Designing a nanobody against a DUF1934 domain-containing protein from Bacillota

The target, a DUF1934 domain-containing protein: MRKEVLVTVRGTQTNDFGEQDTIELVTMGSYYLKNSSYYIVYNETELSGMEGTVTSVKAEADKVTVNRMGTSEMKHVFEEGVPDEGSYVTPFGQLFTSVFPRKVEVDLTDVGGSINLEYELALDRQRIGYNELCITVKEV

The starting nanobody binder, numbered sequentially rather than by an antibody scheme: QLQLVESGGGLVQAGGSLRLSCTASGSAILEGWFRQGPGKEREFVAYIRVASGSTYYADSVKGRFTISRDNAKNTLYLQMNSLKSEDTAVYYCAAIQNPFVPGTVWGKGTRVTVSS

Computed backbone of the complex, before any changes:
Amino acid sequence: MRKEVLVTVRGTQTNDFGEQDTIELVTMGSYYLKNSSYYIVYNETELSGMEGTVTSVKAEADKVTVNRMGTSEMKHVFEEGVPDEGSYVTPFGQLFTSVFPRKVEVDLTDVGGSINLEYELALDRQRIGYNELCITVKEV
Amino acid sequence: QLQLVESGGGLVQAGGSLRLSCTASGSAILEGWFRQGPGKEREFVAYIRVASGSTYYADSVKGRFTISRDNAKNTLYLQMNSLKSEDTAVYYCAAIQNPFVPGTVWGKGTRVTVSS
Repeated sequence: MRKEVLVTVRGTQTNDFGEQDTIELVTMGSYYLKNSSYYIVYNETELSGMEGTVTSVKAEADKVTVNRMGTSEMKHVFEEGVPDEGSYVTPFGQLFTSVFPRKVEVDLTDVGGSINLEYELALDRQRIGYNELCITVKEV
Repeated sequence: QLQLVESGGGLVQAGGSLRLSCTASGSAILEGWFRQGPGKEREFVAYIRVASGSTYYADSVKGRFTISRDNAKNTLYLQMNSLKSEDTAVYYCAAIQNPFVPGTVWGKGTRVTVSS
């Protein structure tokens, strides 16, 4: 059963000099269970620079898939200790992305909850920094 | 939220030079320049990968334009040499901060006019 939910997406990036920057997006989205996996689906906004992009987050107990479709395309799988390589379509062109998940925590129920991811990111095999991504879901 | 502020646009004669600046309020993984000429779609000009310093250019500007950044000032530059009338455009700074949260952040632009 699809539910309308408030989705909060908070990202924190720490570069190799220890400088930290945090971004937060709050939006409305859809939340449902399908085939034993929770799905969080929301539209990206003009503020994110990805208007026309739909983001789908599929959460299993210990694996999270982020799939971005439309004007900004990307798909990555987060599983602790399992590197994931993919591509990221941007206005700058297509980039080769590598994700090295260090923490994957899924605390979701039929009424919402949270996903906490920690990972290292590389672009074209060059390390960028350490990242934290927290997605929370609350029934409205 | 990452903010990008461009400066350095203006009127310049063909064959001349101009340097654009873009100051960022936070960290990014990619920074670059796009431009939009009168009646045209916005087009890619150049970008730099912040961590490595690697640079990439559109064919139309290779050898004439140089992208660089000052890490201490968190400022991106575009040095434009041998300017042509076809380079007349509004130039936009753009950045990618995090591929999994927001997408591309855009500045408001700075106008460059190349006169003959």

All structures here are computer models, and every effect on binding is predicted from them rather than measured.

1. Problem: Does the A28V mutant of the binder hold the target more tightly than the starting design? Solution: No, predicted binding is essentially unchanged. Binder Ala28 only grazes target Gln13, and valine finds no steady partner, so the extra bulk seems to go unused. The starting design remains the running best.

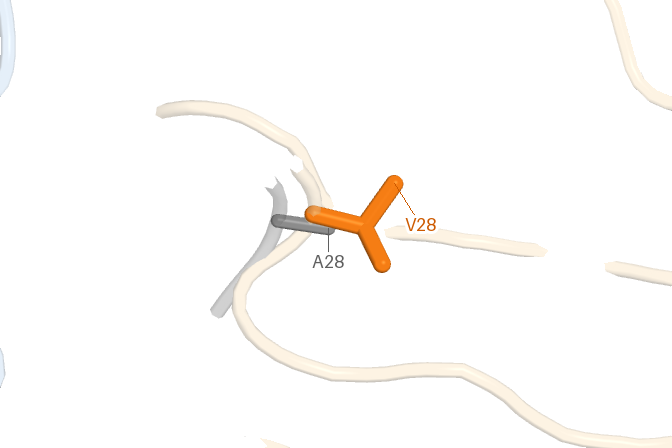
A28V, with no target residue near enough to draw; close-ups show the old side chain gray, the new one orange and target residues blue. Throughout, dashed lines are the polar contacts of just the one model drawn; the text counts only contacts that most of the models share.

2. Problem: If the running best acquires G32K, which way does binding move? Solution: Sharply downward, by prediction. Binder Gly32 lies at the edge of contact with target Phe92, and with lysine the complex has no reliable modelled arrangement. A long, charged side chain probably fits badly beside that aromatic ring.

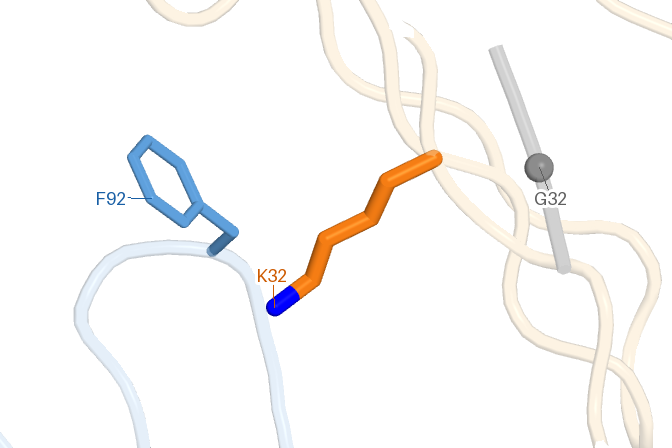
G32K beside target Phe92.

3. Problem: Suppose S27H is swapped in. Is that an upgrade for binding? Solution: Yes, a predicted upgrade. Binder Ser27 rests against target Asp21 and hydrogen-bonds to it through the backbone. Histidine keeps this and adds a side-chain hydrogen bond to Asp21, suggesting that a longer donor reaches the acid better. S27H joins the running best.

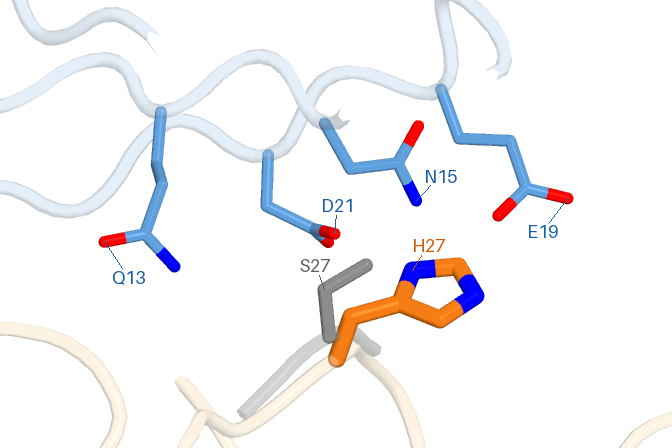
S27H with target Gln13, Asn15, Glu19 and Asp21.

4. Problem: Does the V101K mutant bind more tightly than the running best? Solution: No, predicted binding is much weaker. Binder Val101 nestles against target Val9 and Ile23, whereas the lysine mutant cannot be placed with confidence. The likely cost is pushing a charge into a hydrophobic patch.

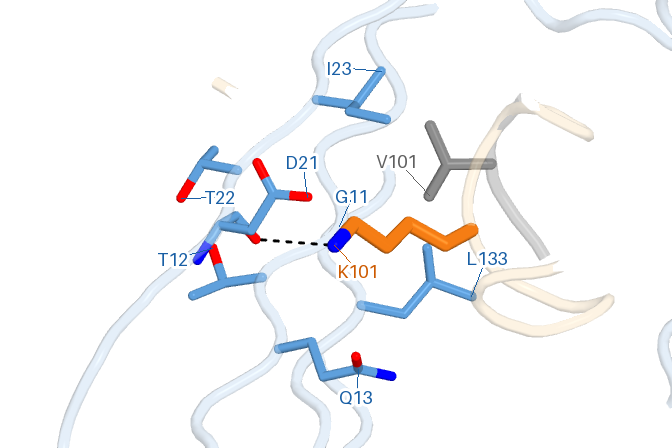
V101K among target residues including Gly11, Gln13, Asp21, Ile23 and Leu133.

5. Problem: Where does binding go if the running best takes on G26N? Solution: Far downward, the model predicts. Binder Gly26 only brushes target Asp21, and the mutant has no dependable bound position. So slight a contact does not explain the loss, though the loop may need a backbone shape that glycine adopts more easily.

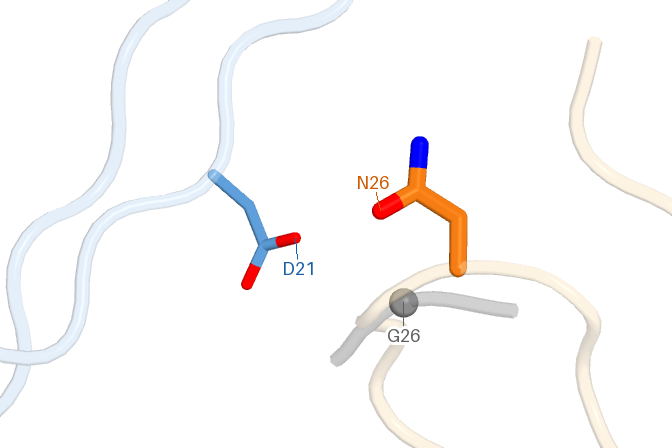
G26N laid onto the earlier design's pose, near target Asp21.

6. Problem: Would swapping in G32N be an upgrade? Solution: No, a large predicted downgrade. Where binder Gly32 sits lightly beside target Phe92, asparagine, like lysine, leaves the docking uncertain. Asparagine is neutral, so charge alone cannot be the trouble; bulk and polarity are plausible causes.

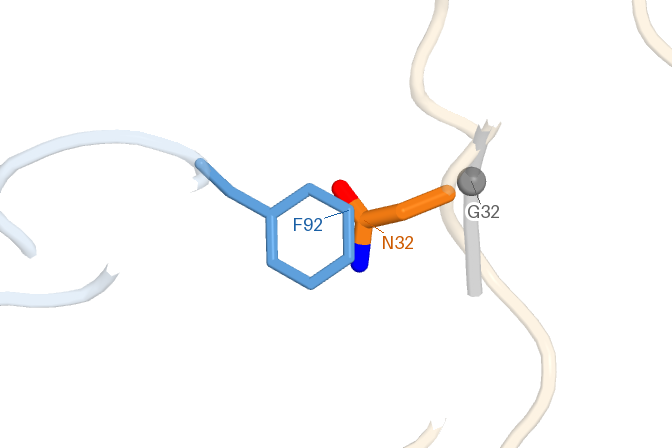
G32N laid onto the earlier design's pose, near target Phe92.

7. Problem: Is the L30F mutant a tighter binder than the running best? Solution: No, it is predicted to be far weaker. Binder Leu30 lies against target Phe92 and Leu95, and phenylalanine reaches target Leu123 as well. However, binder Phe44 loses target Phe92, binder Ile96 loses target Tyr88, and binder Gln1 loses its hydrogen bond to the backbone of target Glu24. The larger ring may wedge its neighbours away.

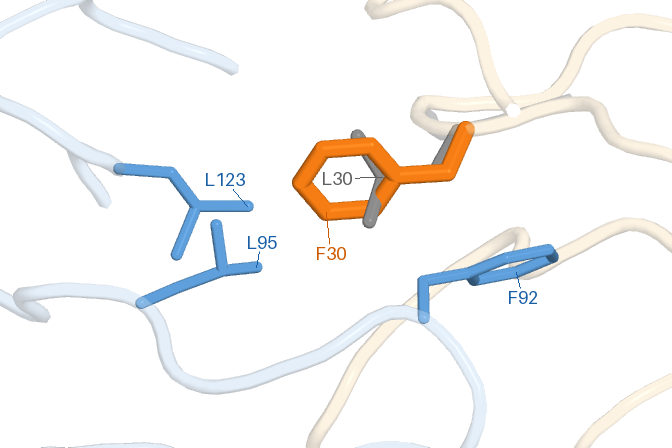
L30F with target Phe92, Leu95 and Leu123.

8. Problem: In which direction does A94L move binding? Solution: Steeply downward, as computed. Binder Ala94 already touches target Phe92 with just a methyl group for a side chain, and leucine yields no trustworthy complex. There is probably no room for a larger group, even a hydrophobic one.

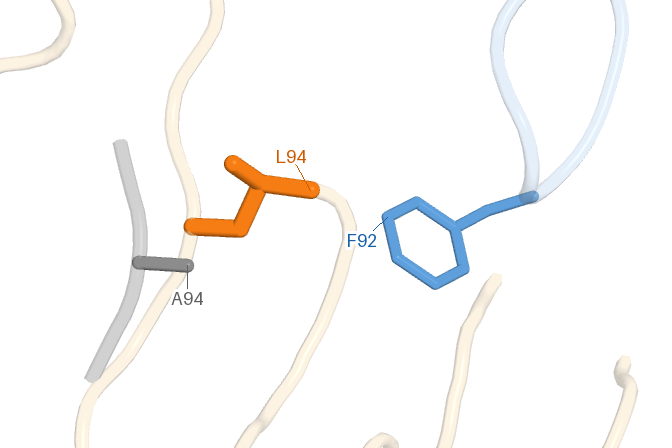
A94L beside target Phe92.

9. Problem: Suppose the replacement is T104N. Does binding benefit? Solution: No, a severe downgrade is predicted. Binder Thr104 leans on target Pro91 and shares a backbone-to-backbone hydrogen bond with target Ser48. The mutant settles into no convincing position. Threonine's branched shape and methyl group may both steady the backbone and suit the proline ring.

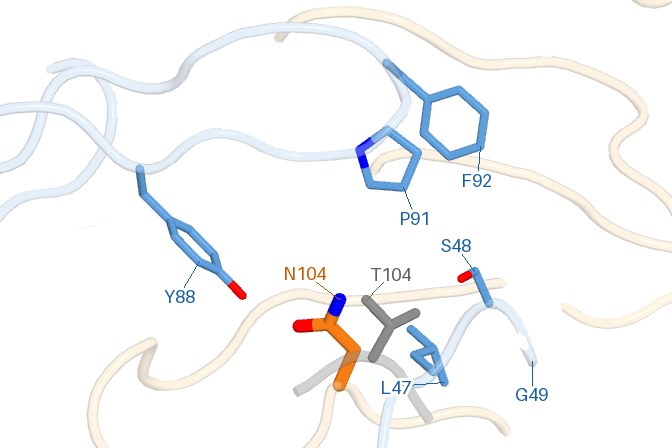
T104N with target Leu47, Ser48, Gly49, Tyr88, Pro91 and Phe92.

10. Problem: Does the R49I mutant bind more tightly than the running best? Solution: Yes, much more tightly in the prediction. Binder Arg49 forms a salt bridge with target Asp124; isoleucine gives that up and meets target Leu95. Binder Leu30 and Ala51 gain contact with target Leu123 and Ile128, respectively, and binder Ser54 hydrogen-bonds to target Gln126. A closer hydrophobic fit apparently outweighs the salt bridge and the links lost to target Glu24, Ser48 and Tyr88. The running best now carries S27H/R49I.

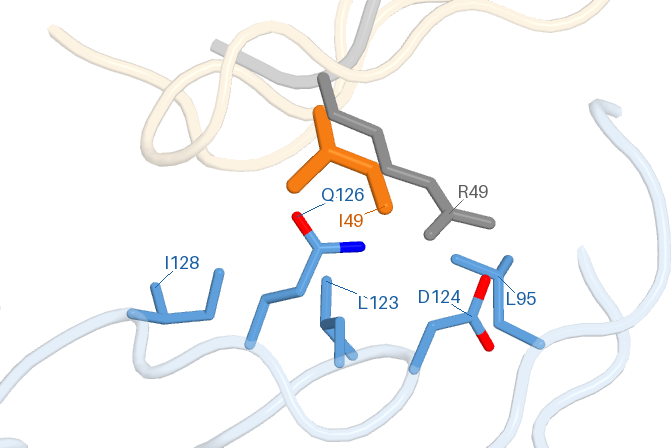
R49I with target Leu95, Leu123, Asp124, Gln126 and Ile128.

11. Problem: If the running best acquires Y56D, which way does binding move? Solution: Probably nowhere; the prediction stays flat. Binder Tyr56 hydrogen-bonds to target Asp124, while aspartate makes no lasting contact. Binder Ser52 and Ser54 also lose their hydrogen bonds to target Gln126, as binder Ile49 comes against target Asp124. These polar links seem to add little on balance, and Tyr56 stays.

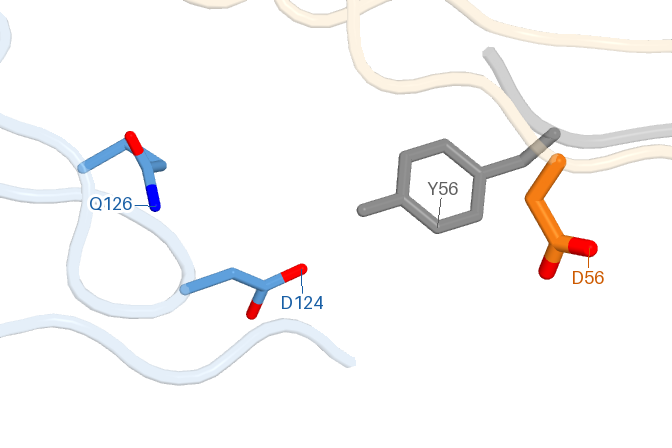
Y56D with target Asp124 and Gln126.

12. Problem: Would L30E count as an upgrade? Solution: No, it is a large downgrade in the model. Binder Leu30 now touches target Phe92, Leu95 and Leu123. Glutamate loses Leu123, and the hydrogen bonds to target Gln126 go too. Burying a carboxylate among nonpolar side chains is probably costly. Taken with L30F, this suggests that both size and hydrophobicity matter here.

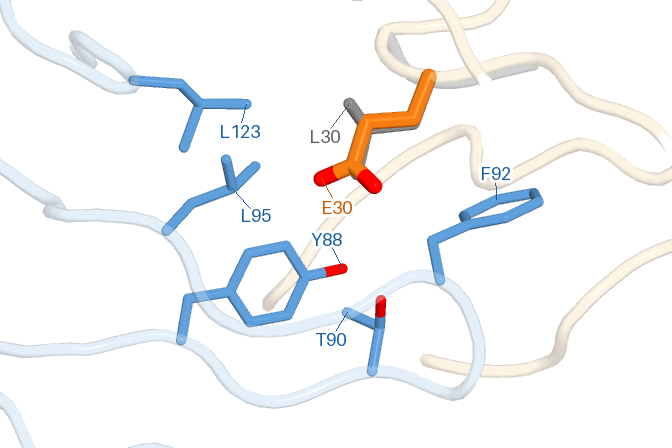
L30E with target Tyr88, Thr90, Phe92, Leu95 and Leu123.

13. Problem: Does the I49K mutant grip the target more tightly than the running best? Solution: No, computed binding is far weaker. Binder Ile49 sits against target Leu95, but lysine merely skims target Gln94. The binder shifts, losing packing against target Asp21, Leu123 and Ile128. Since arginine also trails isoleucine, this spot appears to prefer a compact hydrophobic group to a long positive one.

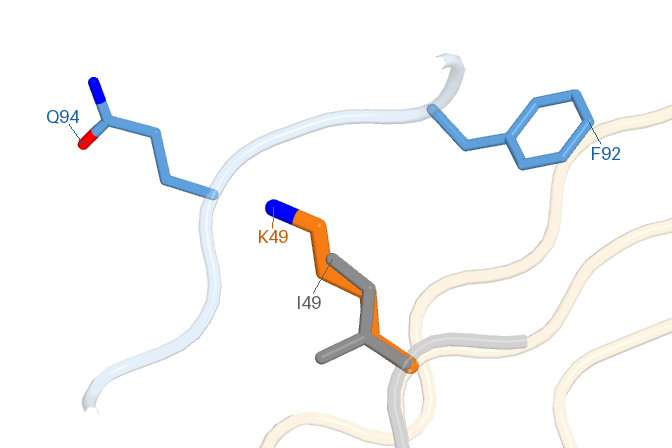
I49K, with the old binder laid onto the new pose, near target Phe92 and Gln94.

14. Problem: Where does binding go with I96F? Solution: Downward, according to the model. Binder Ile96 contacts target Thr90 and Phe92, and phenylalanine extends to target Tyr88 and Leu95. Hydrogen bonds to target Arg68 and Ser48 appear elsewhere, but binder Leu30, Phe44 and Tyr56 lose target Leu123, Phe92 and Asp124, respectively. As with L30F, the ring may gain its contacts at its neighbours' expense.

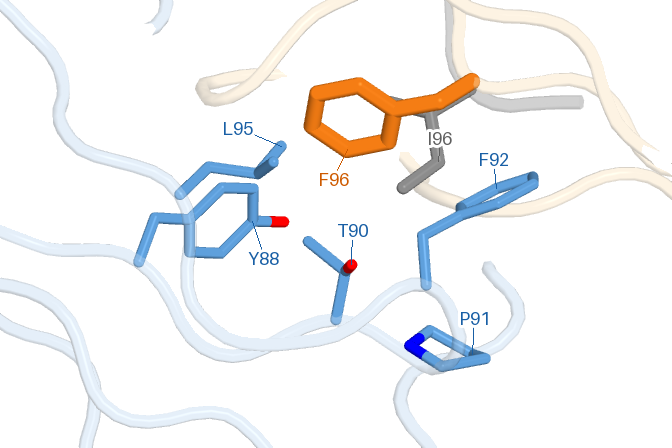
I96F with target Tyr88, Thr90, Pro91, Phe92 and Leu95.

15. Problem: Suppose N98L is swapped in. Is that an upgrade? Solution: No, a steep predicted downgrade. Binder Asn98 sits loosely among target Gly11, Ile23, Tyr88, Tyr119 and Asn131, whereas leucine presses on target Gly11, Gln13 and Ile23. Elsewhere, contacts form with target Tyr88 and Arg68 and break with target Leu123, Asp124 and Glu44. This exchange does not clearly explain the drop; the partly polar site may suit asparagine better.

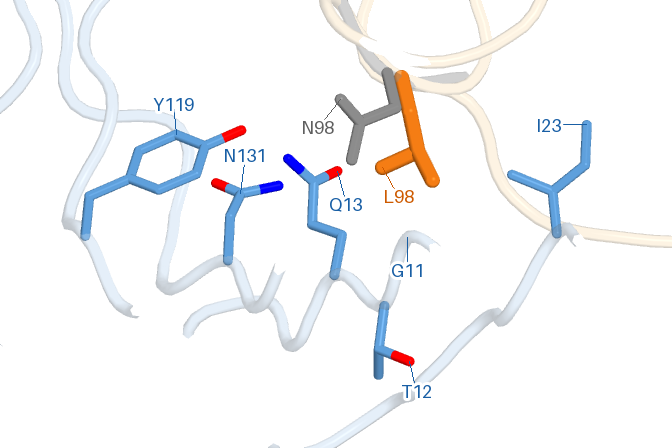
N98L with target Gly11, Thr12, Gln13, Ile23, Tyr119 and Asn131.

16. Problem: Is the H27K mutant a tighter binder than the running best? Solution: No, expected binding is about the same. Binder His27 now lies against target Glu19 and Asp21, with a backbone hydrogen bond to the latter. Lysine still touches Asp21 but trades that bond for a salt bridge with Glu19. Either residue seems to suit this acidic patch, and His27 is kept.

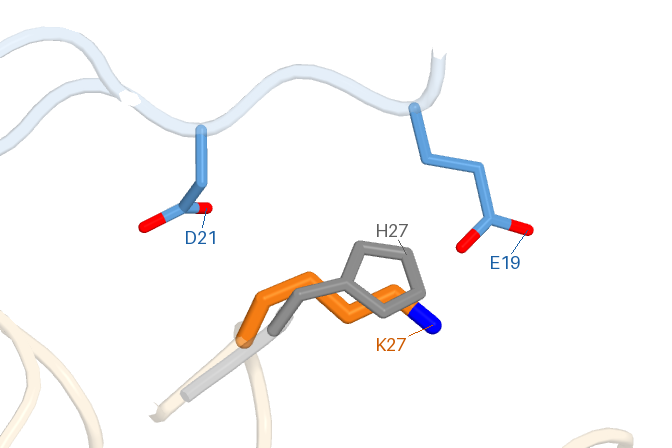
H27K with target Glu19 and Asp21.

17. Problem: If the running best acquires P102S, which way does binding move? Solution: Upward, by prediction. Binder Pro102 rests on target Leu25, Tyr42 and Glu44, while serine makes only glancing contacts, including target Ile23 and Ser48. Binder Gly103 regains its backbone hydrogen bond with target Ser48, and binder Ile96 regains target Tyr88, although contacts with target Asp124, Met74 and Met50 lapse. Removing proline's rigid ring may let the loop settle better. P102S joins the running best.

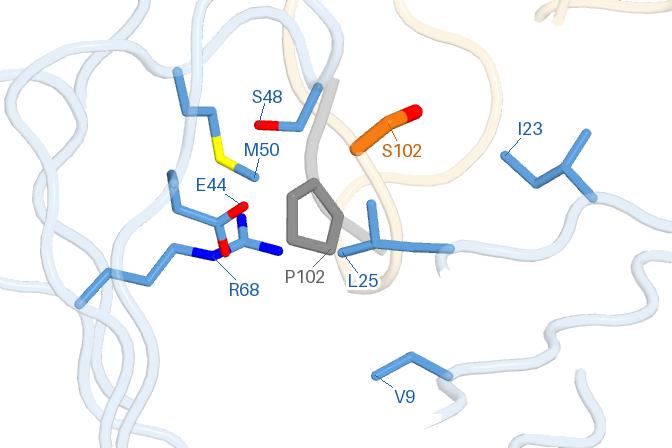
P102S with target Val9, Ile23, Leu25, Glu44, Ser48, Met50 and Arg68.

18. Problem: Would swapping in G32I be an upgrade? Solution: No, a predicted downgrade. Isoleucine makes firm contact with target Phe92, which binder Gly32 hardly reaches, but binder Ala94 and Ile96 both lose that ring. A hydrophobic group does less harm here than lysine or asparagine, yet the ring seems to need the space that glycine leaves.

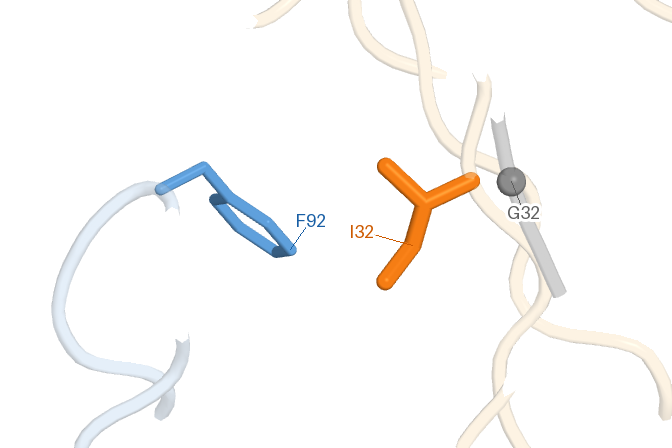
G32I beside target Phe92.

The best design overall carries S27H/R49I/P102S. Its interface is modelled with confidence, and it is predicted to bind far better than the starting design.

Its sequence: QLQLVESGGGLVQAGGSLRLSCTASGHAILEGWFRQGPGKEREFVAYIIVASGSTYYADSVKGRFTISRDNAKNTLYLQMNSLKSEDTAVYYCAAIQNPFVSGTVWGKGTRVTVSS

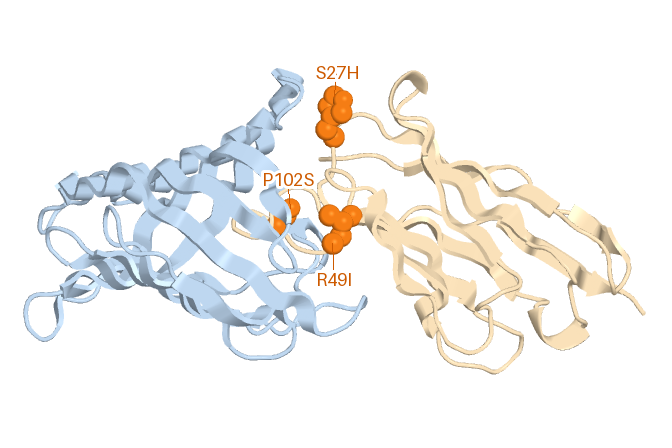
The whole final complex, with the target pale blue, the binder pale orange and the side chains that differ from the start as orange spheres.

The predictions favor a binder that fits closely around target Pro91, Phe92 and Leu95. Binder Leu30, Phe34, Phe44, Tyr47, Ala94 and Ile96 surround target Phe92, while binder Thr104 and Trp106 meet target Pro91. Among the residues tried, the preferred ones are glycine at binder position 32, a small alanine at 94, medium aliphatic side chains at 30, 49 and 96, and threonine at 104.

The favored design also anchors its long loop hydrophobically, with binder Pro99 against target Tyr88 and Leu121, and binder Phe100 in a pocket that includes target Val66, Phe78 and Tyr119, though no replacement tests either anchor. Beside them, the predictions prefer a small polar asparagine at binder position 98, valine at 101 facing target Val9 and Ile23, and the more flexible serine over proline at 102. At binder position 27, they favor a longer hydrogen-bond donor, histidine or lysine, facing target Glu19 and Asp21.

What the predictions advise against is charge at binder positions 30, 49 and 101, added bulk around target Phe92, and asparagine in place of binder Gly26 or Thr104. They tend to reward a side chain that lets the surrounding interface fit, even when it gives up contacts of its own.